Researcher: The target is a Nudix hydrolase domain-containing protein from Rhodobacterales: MGRPISGAKLALFVGDRLATMLRDDGPNMKWPNYWDLPGGGWEEGETPLQCALRETQEELNLAIDPGIVRWGRDYGATSGNITWFFAAHVPAETAQDIALGDEGQAWDLMDVQTFLDHDMVVPLFKPRLRDYLAGVRSAEF

The starting antibody Fv, numbered sequentially along each chain, is: VH: QVQLQESGPGLVKPSQTLSLTCSFSGFSVSSSYLAAGWIRQPSGKGLEWLAHIYSPDRIYYNPSLKSRLTISKDTSKNQVSLKITSVTAADTAVYFCAHLDEAIIGFDYWGQGTLVTVSS VL: DIQMTQSTSSLSASVGDRVTITCRASQSIEIFLNWYQQKPGKAVKLLIYYADDLQSGVPSRFSGSGSGTDYTLTISSLQQEDFATYFCQQKDPRTGTFGQGTKLEIK

Computed backbone of the complex, before any changes:
């Protein structure tokens, strides 16, 4: 059963902290001025993982080896499409390589609990991150 | 199938403390997280949000009632409770509990409600 | 702090009609607007969240629109089961203020 894929996100742990980006502020933006995770819309011909990693490269200037991504799950969206949520860990010194891309106002490395308790984080990601932290089984990808 | 059931005293005298409990079933409770809230409705009137809880450190109250409200949850029992101190006739209402879906920030499943009457 | 006003307390309509119900916030609430349906003897039902997103299992004749301070719930072709009271709610992580409700009655 293959429902359409709309996008993918990456919970990227740089050391113990989560890489985040502050979304642009605009009148036509969904979630303006909210903290977001790297990721975005699916493009024809790529896997969900390729989508998440392409977006991470574009947004944070990080080239993540697909082989280190050991956890991911598909989730339903309100549109009926599938979105993917991946988790990966890189060394703390990777922070030196982060550079904000063309979109977004800022990046930050947040403590995980800060992210989960933050009222200005896009709320969709919180239960998905909790699944990962609670040891919910990865889907195949 | 998700179900919520309110439990309360039915009748409470003025100045006493009203205690309500909401029991949840049909949720996956293997996660330590269960967000919920309380909403009330006086007869013939609208809905009034009272409080909601995400975790012991993330509790939010209706500001006009905050001094009299305490919400808590017991994850081991799949229960969320509300206390209202110093009740008056104005607290007579049907009390609903509802699950709060954090991803959509909405009360997606509601109990049937329990009537509480404050009377001498 | 934030007040939600449903200026119409009662509305009469016939099956098949297009119905709109309005809700105004005292200040901008962005997308943080939910719509609920209440019928006697039934659990309250979430219809719309984030102003225009349809909750799972809600018929497509329901839709939401609006931004800033002015929001509407639309039923494109009213059905017998749609006669109910409808509430808007400003809901973000911290707050949850309801409007007064609009009762939709058979004409």
């Amino acid at each position: 059963m293959g429902r359409p894929i709309s996008g993918a996100k990456l919970a990227l742990f740089v050391g113990d902290r989560l890489a985040t980006m502050l979304r642009d502020d605009g009148p036509n933006m969904k979630w303006p001025n909210y903290w977001d995770l790297p990721g975005g819309g699916w493009e024809e011909g790529e896997t969900p993982l390729q989508c998440a990693l392409r977006e991470t490269q574009e947004e944070l200037n990080l080239a993540i080896d697909p082989g280190i991504v050991r956890w991911g799950r598909d989730y339903g969206a309100t549109s009926g499409n599938i979105t993917w949520f991946f988790a990966a860990h890189v060394p703390a010194e990777t922070a030196q390589d982060i550079a904000l891309g063309d979109e977004g106002q800022a990046w930050d490395l947040m403590d995980v609990q800060t992210f989960l308790d933050h009222d200005m984080v896009v709320p969709l990601f919180k239960p998905r991150l909790r699944d990962y932290l609670a040891g919910v089984r990865s889907a195949e990808f | 199938q998700v179900q919520l059931q309110e439990s309360g005293p039915g009748l409470v005298k003025p100045s006493q403390t009203l205690s309500l409990t909401c029991s949840f079933s049909g949720f996956s409770v293997s996660s330590s997280y269960l967000a919920a809230g309380w909403i009330r409705q006086p007869s013939g009137k609208g809905l009034e949000w009272l409080a909601h809880i995400y975790s012991p450190d993330r509790i939010y109250y209706n500001p006009s009632l905050k001094s009299r409200l305490t919400i808590s949850k017991d994850t081991s029992k799949n229960q969320v409770s509300l206390k209202i101190t110093s009740v008056t006739a104005a607290d007579t209402a049907v009390y609903f509990c509802a699950h709060l879906d954090e991803a959509i920030i909405g009360f997606d499943y509601w109990g049937q409600g329990t009537l509480v009457t404050v009377s001498s | 702090d934030i007040q939600m006003t449903q200026s119409t307390s009662s509305l009469s309509a016939s099956v098949g009609d297009r119905v709109t119900i309005t809700c105004r916030a005292s200040q901008s609430i962005e997308i943080f607007l939910n719509w609920y349906q209440q019928k006697p003897g039934k659990a309250v039902k979430l219809l719309i969240y984030y102003a225009d997103d349809l909750q799972s299992g809600v018929p497509s004749r329901f839709s939401g629109s609006g931004s800033g301070t002015d929001y509407t719930l639309t039923i494109s072709s009213l059905q017998q089961e749609d006669f109910a009271t409808y509430f808007c709610q400003q809901k973000d992580p911290r707050t949850g203020t309801f409007g007064q409700g609009t009762k939709l009655e058979i004409k």

Modeller: All structures and outcomes here are computed predictions, not measurements, and real binding may differ.

Researcher: What does heavy A103L, in CDR-H3, do?

Modeller: It is predicted to be deleterious. Neither design is placed reliably on the target, so contacts cannot explain why the larger side chain fares worse. The start remains the template, the best design so far.

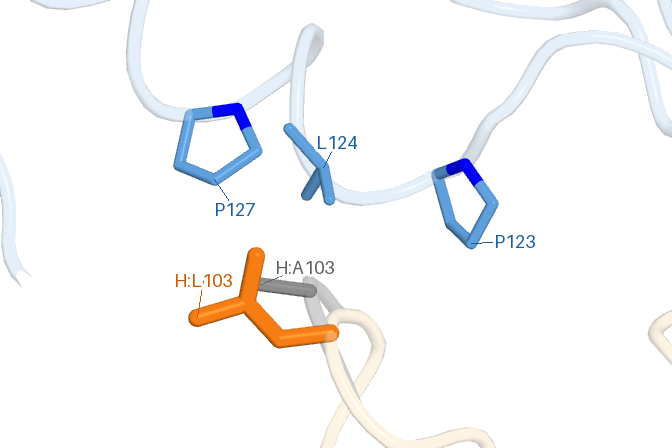
Heavy A103L, with the old side chain gray, the new one orange, and target P123, L124 and P127 blue. Dashes in these pictures mark polar contacts in a single prediction; the description keeps to bonds found in a majority of the models.

Researcher: And heavy E102Q, next door?

Modeller: This is also predicted to be deleterious. Glutamine keeps roughly the same shape without the negative charge, so the charge may matter, but the binding position stays uncertain.

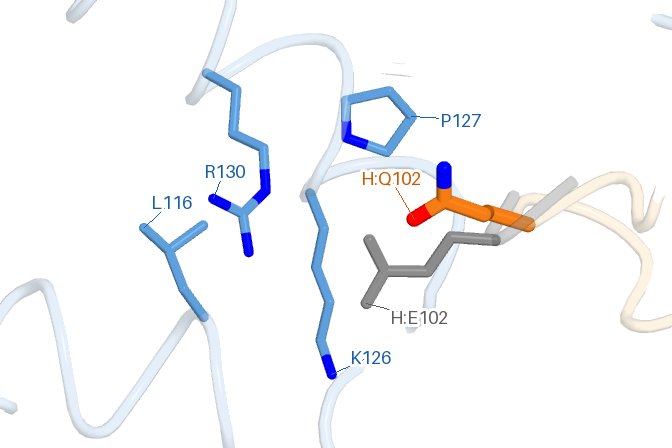
Heavy E102Q with target L116, K126, P127 and R130.

Researcher: What about heavy E102Y?

Modeller: The prediction is deleterious. An aromatic ring replaces the acid, again without a trustworthy complex to interpret.

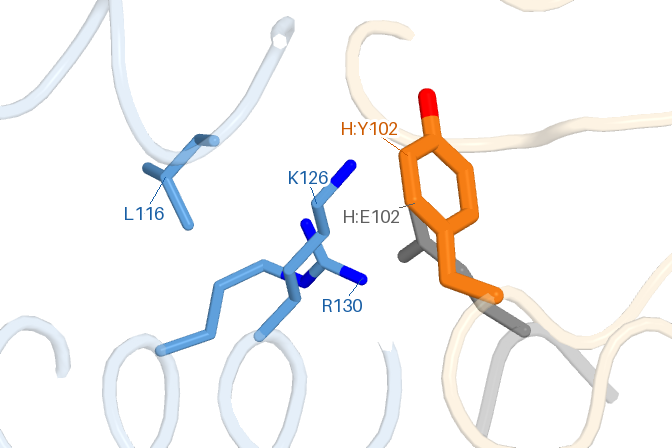
Heavy E102Y with target L116, K126 and R130.

Researcher: And heavy E102W?

Modeller: Tryptophan is predicted to be deleterious too, and placement remains unresolved. All three replacements remove the charge, which suggests a preference for an acid. The template keeps glutamate.

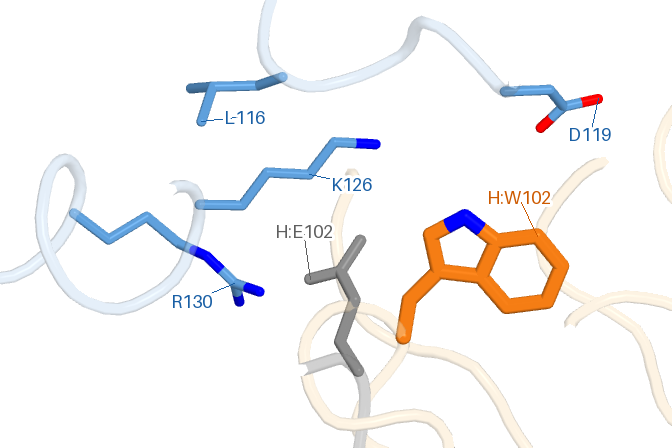
Heavy E102W with target L116, D119, K126 and R130.

Researcher: How does light F32H, in CDR-L1, fare?

Modeller: It is predicted to be beneficial and becomes the template. The Fv now has a credible placement, with the histidine against target W31 and Y34. A smaller ring capable of hydrogen bonding may suit these aromatics, which both carry polar groups.

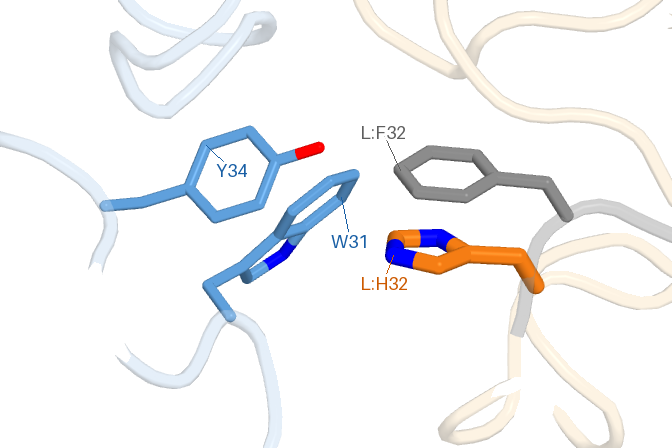
Light F32H with target W31 and Y34.

Researcher: What happens with heavy R58S/light R94K?

Modeller: The pair is predicted to be strongly deleterious. In the template, heavy R58 in CDR-H2 rests against target D117, hydrogen bonds to its backbone and forms a salt bridge with target D119, despite the nearby positive charge of target K126. Light R94 in CDR-L3 also touches target D119. The new design has no reliable placement. This acidic patch probably favors arginine, though neither substitution can be blamed alone.

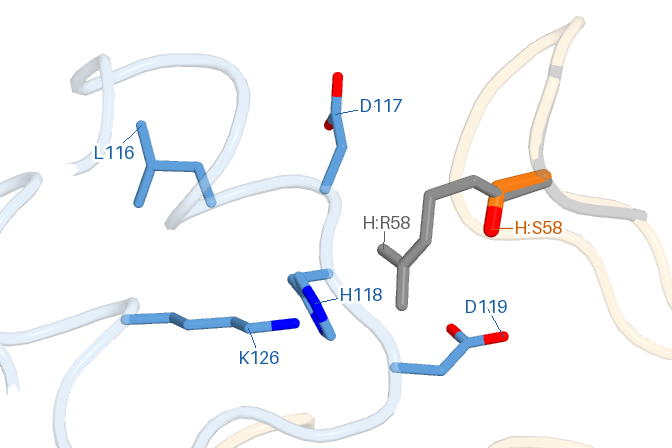
Heavy R58S, overlaid on the template's pose, with target D117, D119 and K126.

Researcher: And heavy Y33W, in CDR-H1?

Modeller: It comes out neutral in the prediction, so tyrosine stays. Both rings lie against target R130, suggesting that either aromatic face serves beside that arginine.

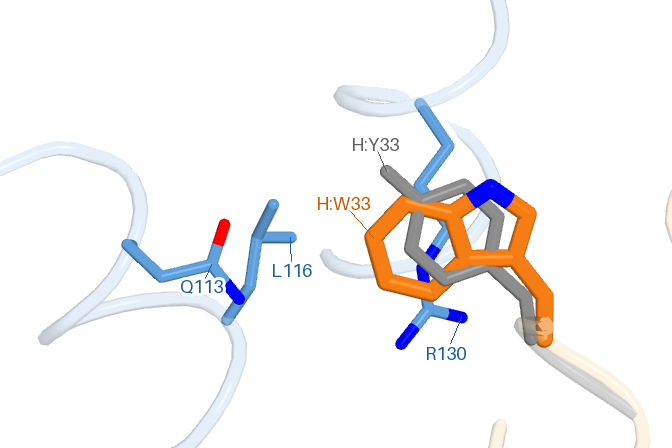
Heavy Y33W with target Q113, L116 and R130.

Researcher: What about heavy Y60F, in CDR-H2?

Modeller: The predicted effect is strongly deleterious. The tyrosine hydrogen bonds to target D119, and with phenylalanine the whole placement becomes uncertain. Only a hydroxyl is removed, so that bond appears to be an important anchor.

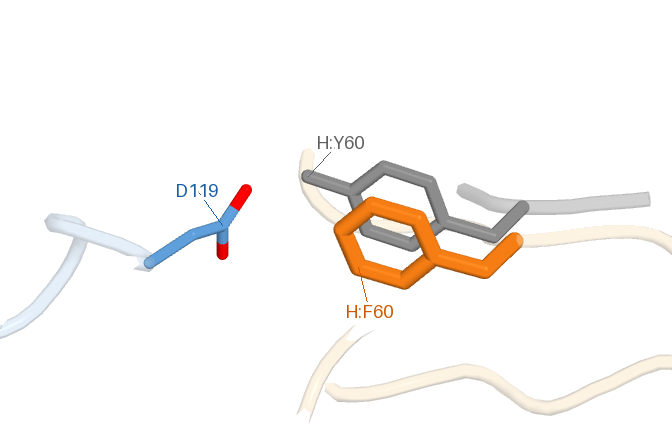
Heavy Y60F with target D119.

Researcher: How does heavy Y33R compare with the template?

Modeller: It is predicted to be deleterious. The ring against target R130 is gone, and the Fv no longer docks convincingly. Since tryptophan is tolerated, the likely causes are the missing aromatic face or repulsion between the arginines.

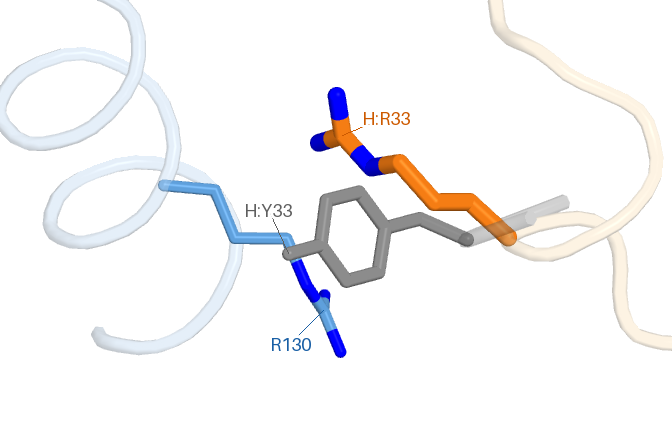
Heavy Y33R with target R130.

Researcher: And light I31K, in CDR-L1?

Modeller: This substitution is predicted to be beneficial and joins light H32 in the template. Isoleucine touches target K30, whereas lysine makes no consistent contact, so the contacts do not explain the gain.

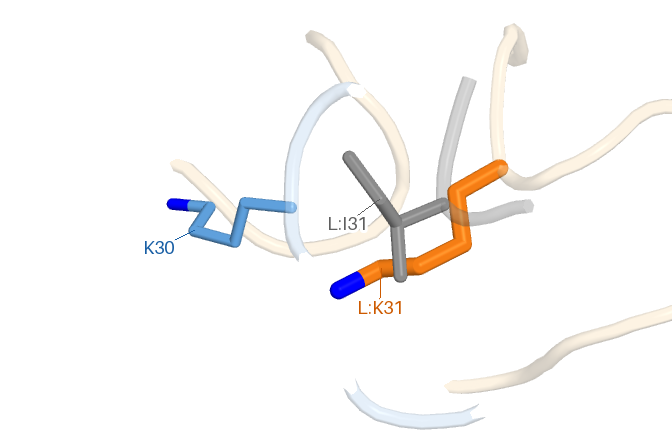
Light I31K with target K30.

Researcher: What does light E30Q/K31F do?

Modeller: Together they are predicted to be strongly beneficial, and both enter the template. Neither old residue holds a lasting contact. Now light Q30 meets target P32, and light F31 lies along target N28, M29 and K30. Elsewhere, heavy I105 gains contact with target W31 and heavy R58 is no longer near the like charge of target R130, although light D53 loses its salt bridge to target K30. Uncharged side chains may fit this target loop more closely, but the credit cannot be divided between them.

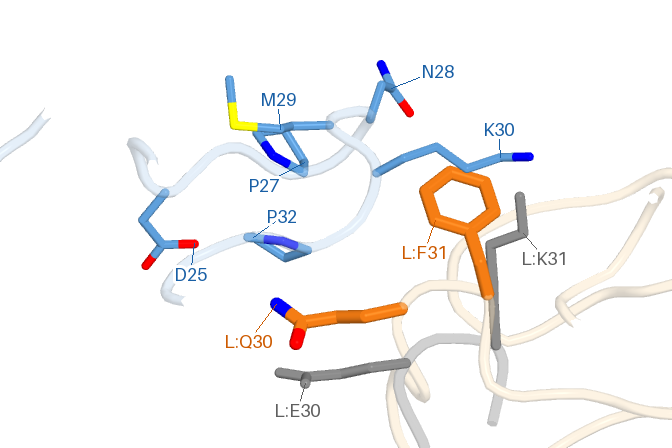
Light E30Q/K31F with target N28, M29, K30 and P32.

Researcher: And heavy E102W/light Y50V?

Modeller: That combination is predicted to be strongly deleterious. Heavy E102 forms salt bridges with target K126 and R130, while tryptophan merely leans on R130. In CDR-L2, light Y50 contacts target K30 and W31 and hydrogen bonds to the W31 backbone. Valine still touches both, but has a backbone hydrogen bond to K30 instead.

Heavy I105 also loses target W31, and light H32 loses a hydrogen bond to target Y34. The light D53 salt bridge returns and light P93 reaches target Y34, apparently without compensating. Losing the acid plausibly contributes, given the single substitutions at heavy 102, but valine's share is unknown.

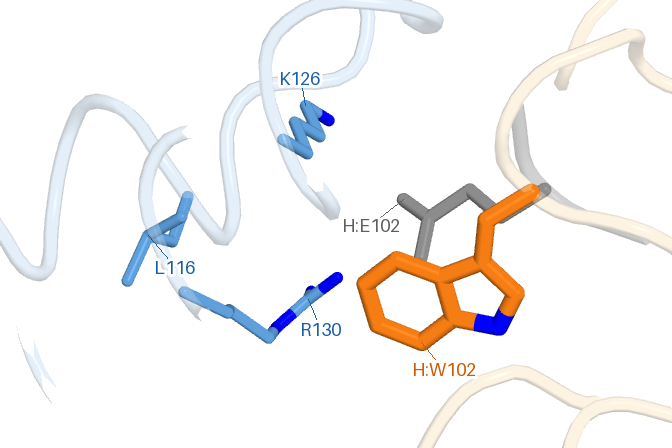
Heavy E102W with target L116, K126 and R130.

Researcher: What about heavy R58P/light Y50R?

Modeller: The prediction is strongly deleterious, with no dependable placement. Proline cannot reproduce the arginine's bonds to target D117 and D119, and light R50 would bring a positive charge toward target K30. Either or both could be responsible.

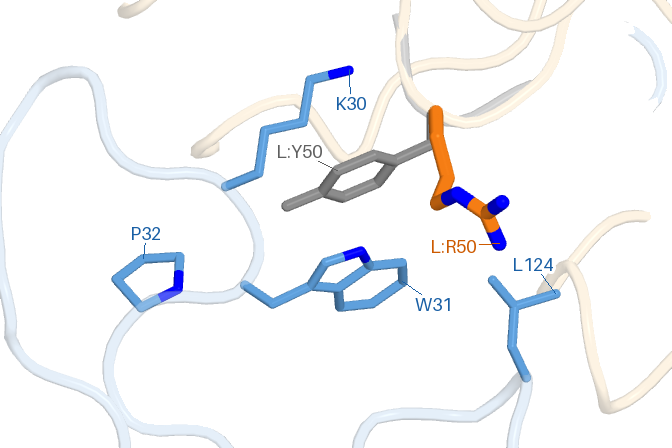
Light Y50R, overlaid on the template's pose, with target K30, W31, P32 and L124.

Researcher: How does light H32W fare?

Modeller: It is predicted to be strongly deleterious. Tryptophan keeps the contacts with target W31 and Y34, including the hydrogen bond to Y34. However, heavy I105 parts from target W31 and light Q30 from target P32, while the light D53 salt bridge returns. The bulkier ring may shift the surrounding interface, which would fit histidine also outranking phenylalanine.

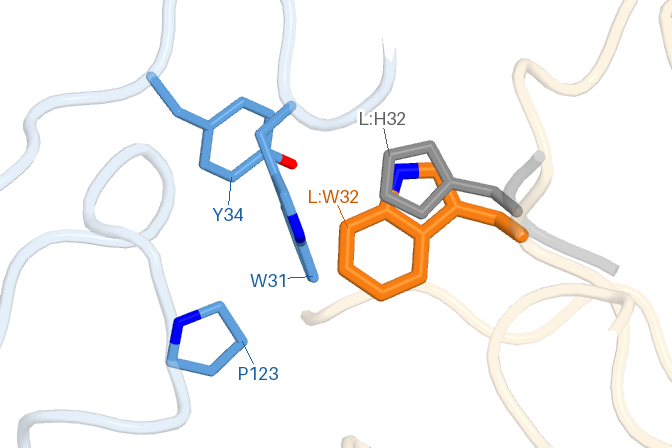
Light H32W with target W31, Y34 and P123.

Researcher: And light Q30N/F31W?

Modeller: A deleterious effect is predicted. The shorter asparagine loses the contact with target P32, while tryptophan covers the same target residues as phenylalanine. Lost reach is a plausible cause, but the larger ring cannot be ruled out.

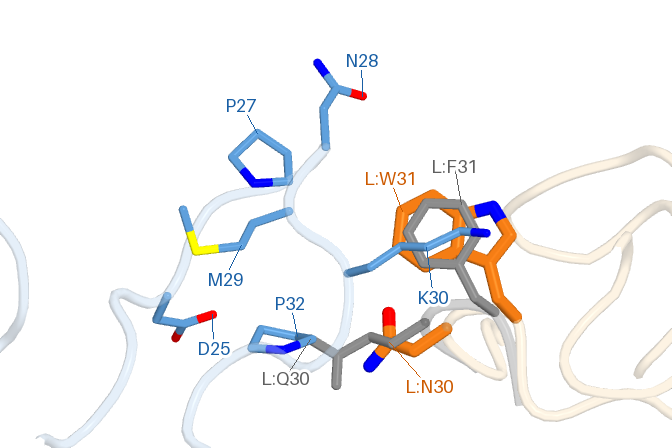
Light Q30N/F31W with target N28, M29, K30 and P32.

Researcher: What happens with heavy Y33S/light F31K?

Modeller: These are predicted to be deleterious together. Serine only grazes target R130, and lysine trades the ring's contacts with target N28, M29 and K30 for a like charge near K30. Heavy I105 again loses target W31 and light Q30 loses target P32, as the light D53 salt bridge reappears. Both substitutions remove an aromatic surface, and their effects are not separated.

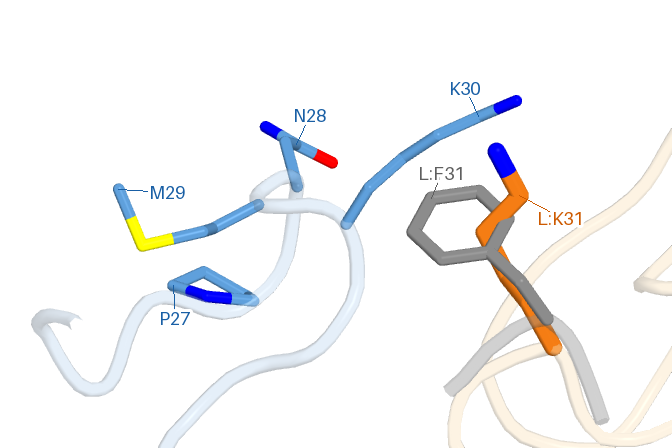
Light F31K with target P27, N28, M29 and K30.

Researcher: Which design ranks highest overall?

Modeller: The one carrying light E30Q/I31F/F32H relative to the start, with the heavy chain unchanged. It ranks far above the start and has a confidently predicted interface: VH: QVQLQESGPGLVKPSQTLSLTCSFSGFSVSSSYLAAGWIRQPSGKGLEWLAHIYSPDRIYYNPSLKSRLTISKDTSKNQVSLKITSVTAADTAVYFCAHLDEAIIGFDYWGQGTLVTVSS VL: DIQMTQSTSSLSASVGDRVTITCRASQSIQFHLNWYQQKPGKAVKLLIYYADDLQSGVPSRFSGSGSGTDYTLTISSLQQEDFATYFCQQKDPRTGTFGQGTKLEIK

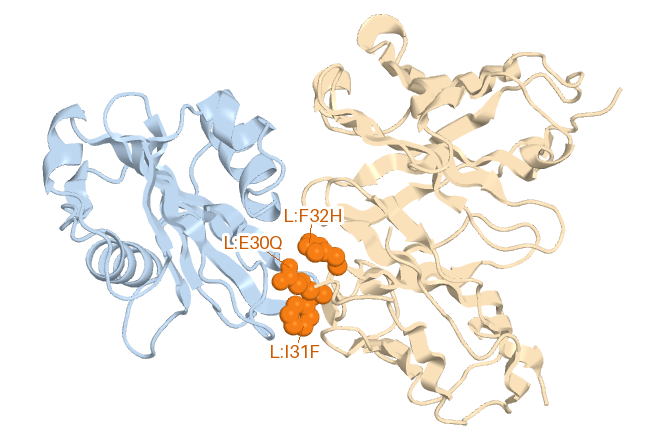
The whole complex, with the target pale blue, the binder pale orange and light E30Q/I31F/F32H as orange spheres.

Researcher: What does this target want from a binder?

Modeller: Along target N28 to Y34, the predictions favor a close fit from CDR-L1: glutamine at light 30, phenylalanine at light 31 and a compact, hydrogen-bonding histidine at light 32. Light Y50 and heavy I105 add contact with target W31, and light D52 pairs with target K30.

Around target D117 and D119, they favor arginines at heavy 58 and light 94, plus the hydroxyl of heavy Y60. The basic patch of target K126 and R130 suits glutamate at heavy 102 and an aromatic at heavy 33, with a small alanine at heavy 103 against target P127.

They disfavor removing those complementary charges or that hydroxyl, adding bulk at light 32 or heavy 103, and putting arginine at heavy 33. An extra salt bridge is no guarantee of improvement either, since the one from light D53 to target K30 recurs in lower-ranked designs.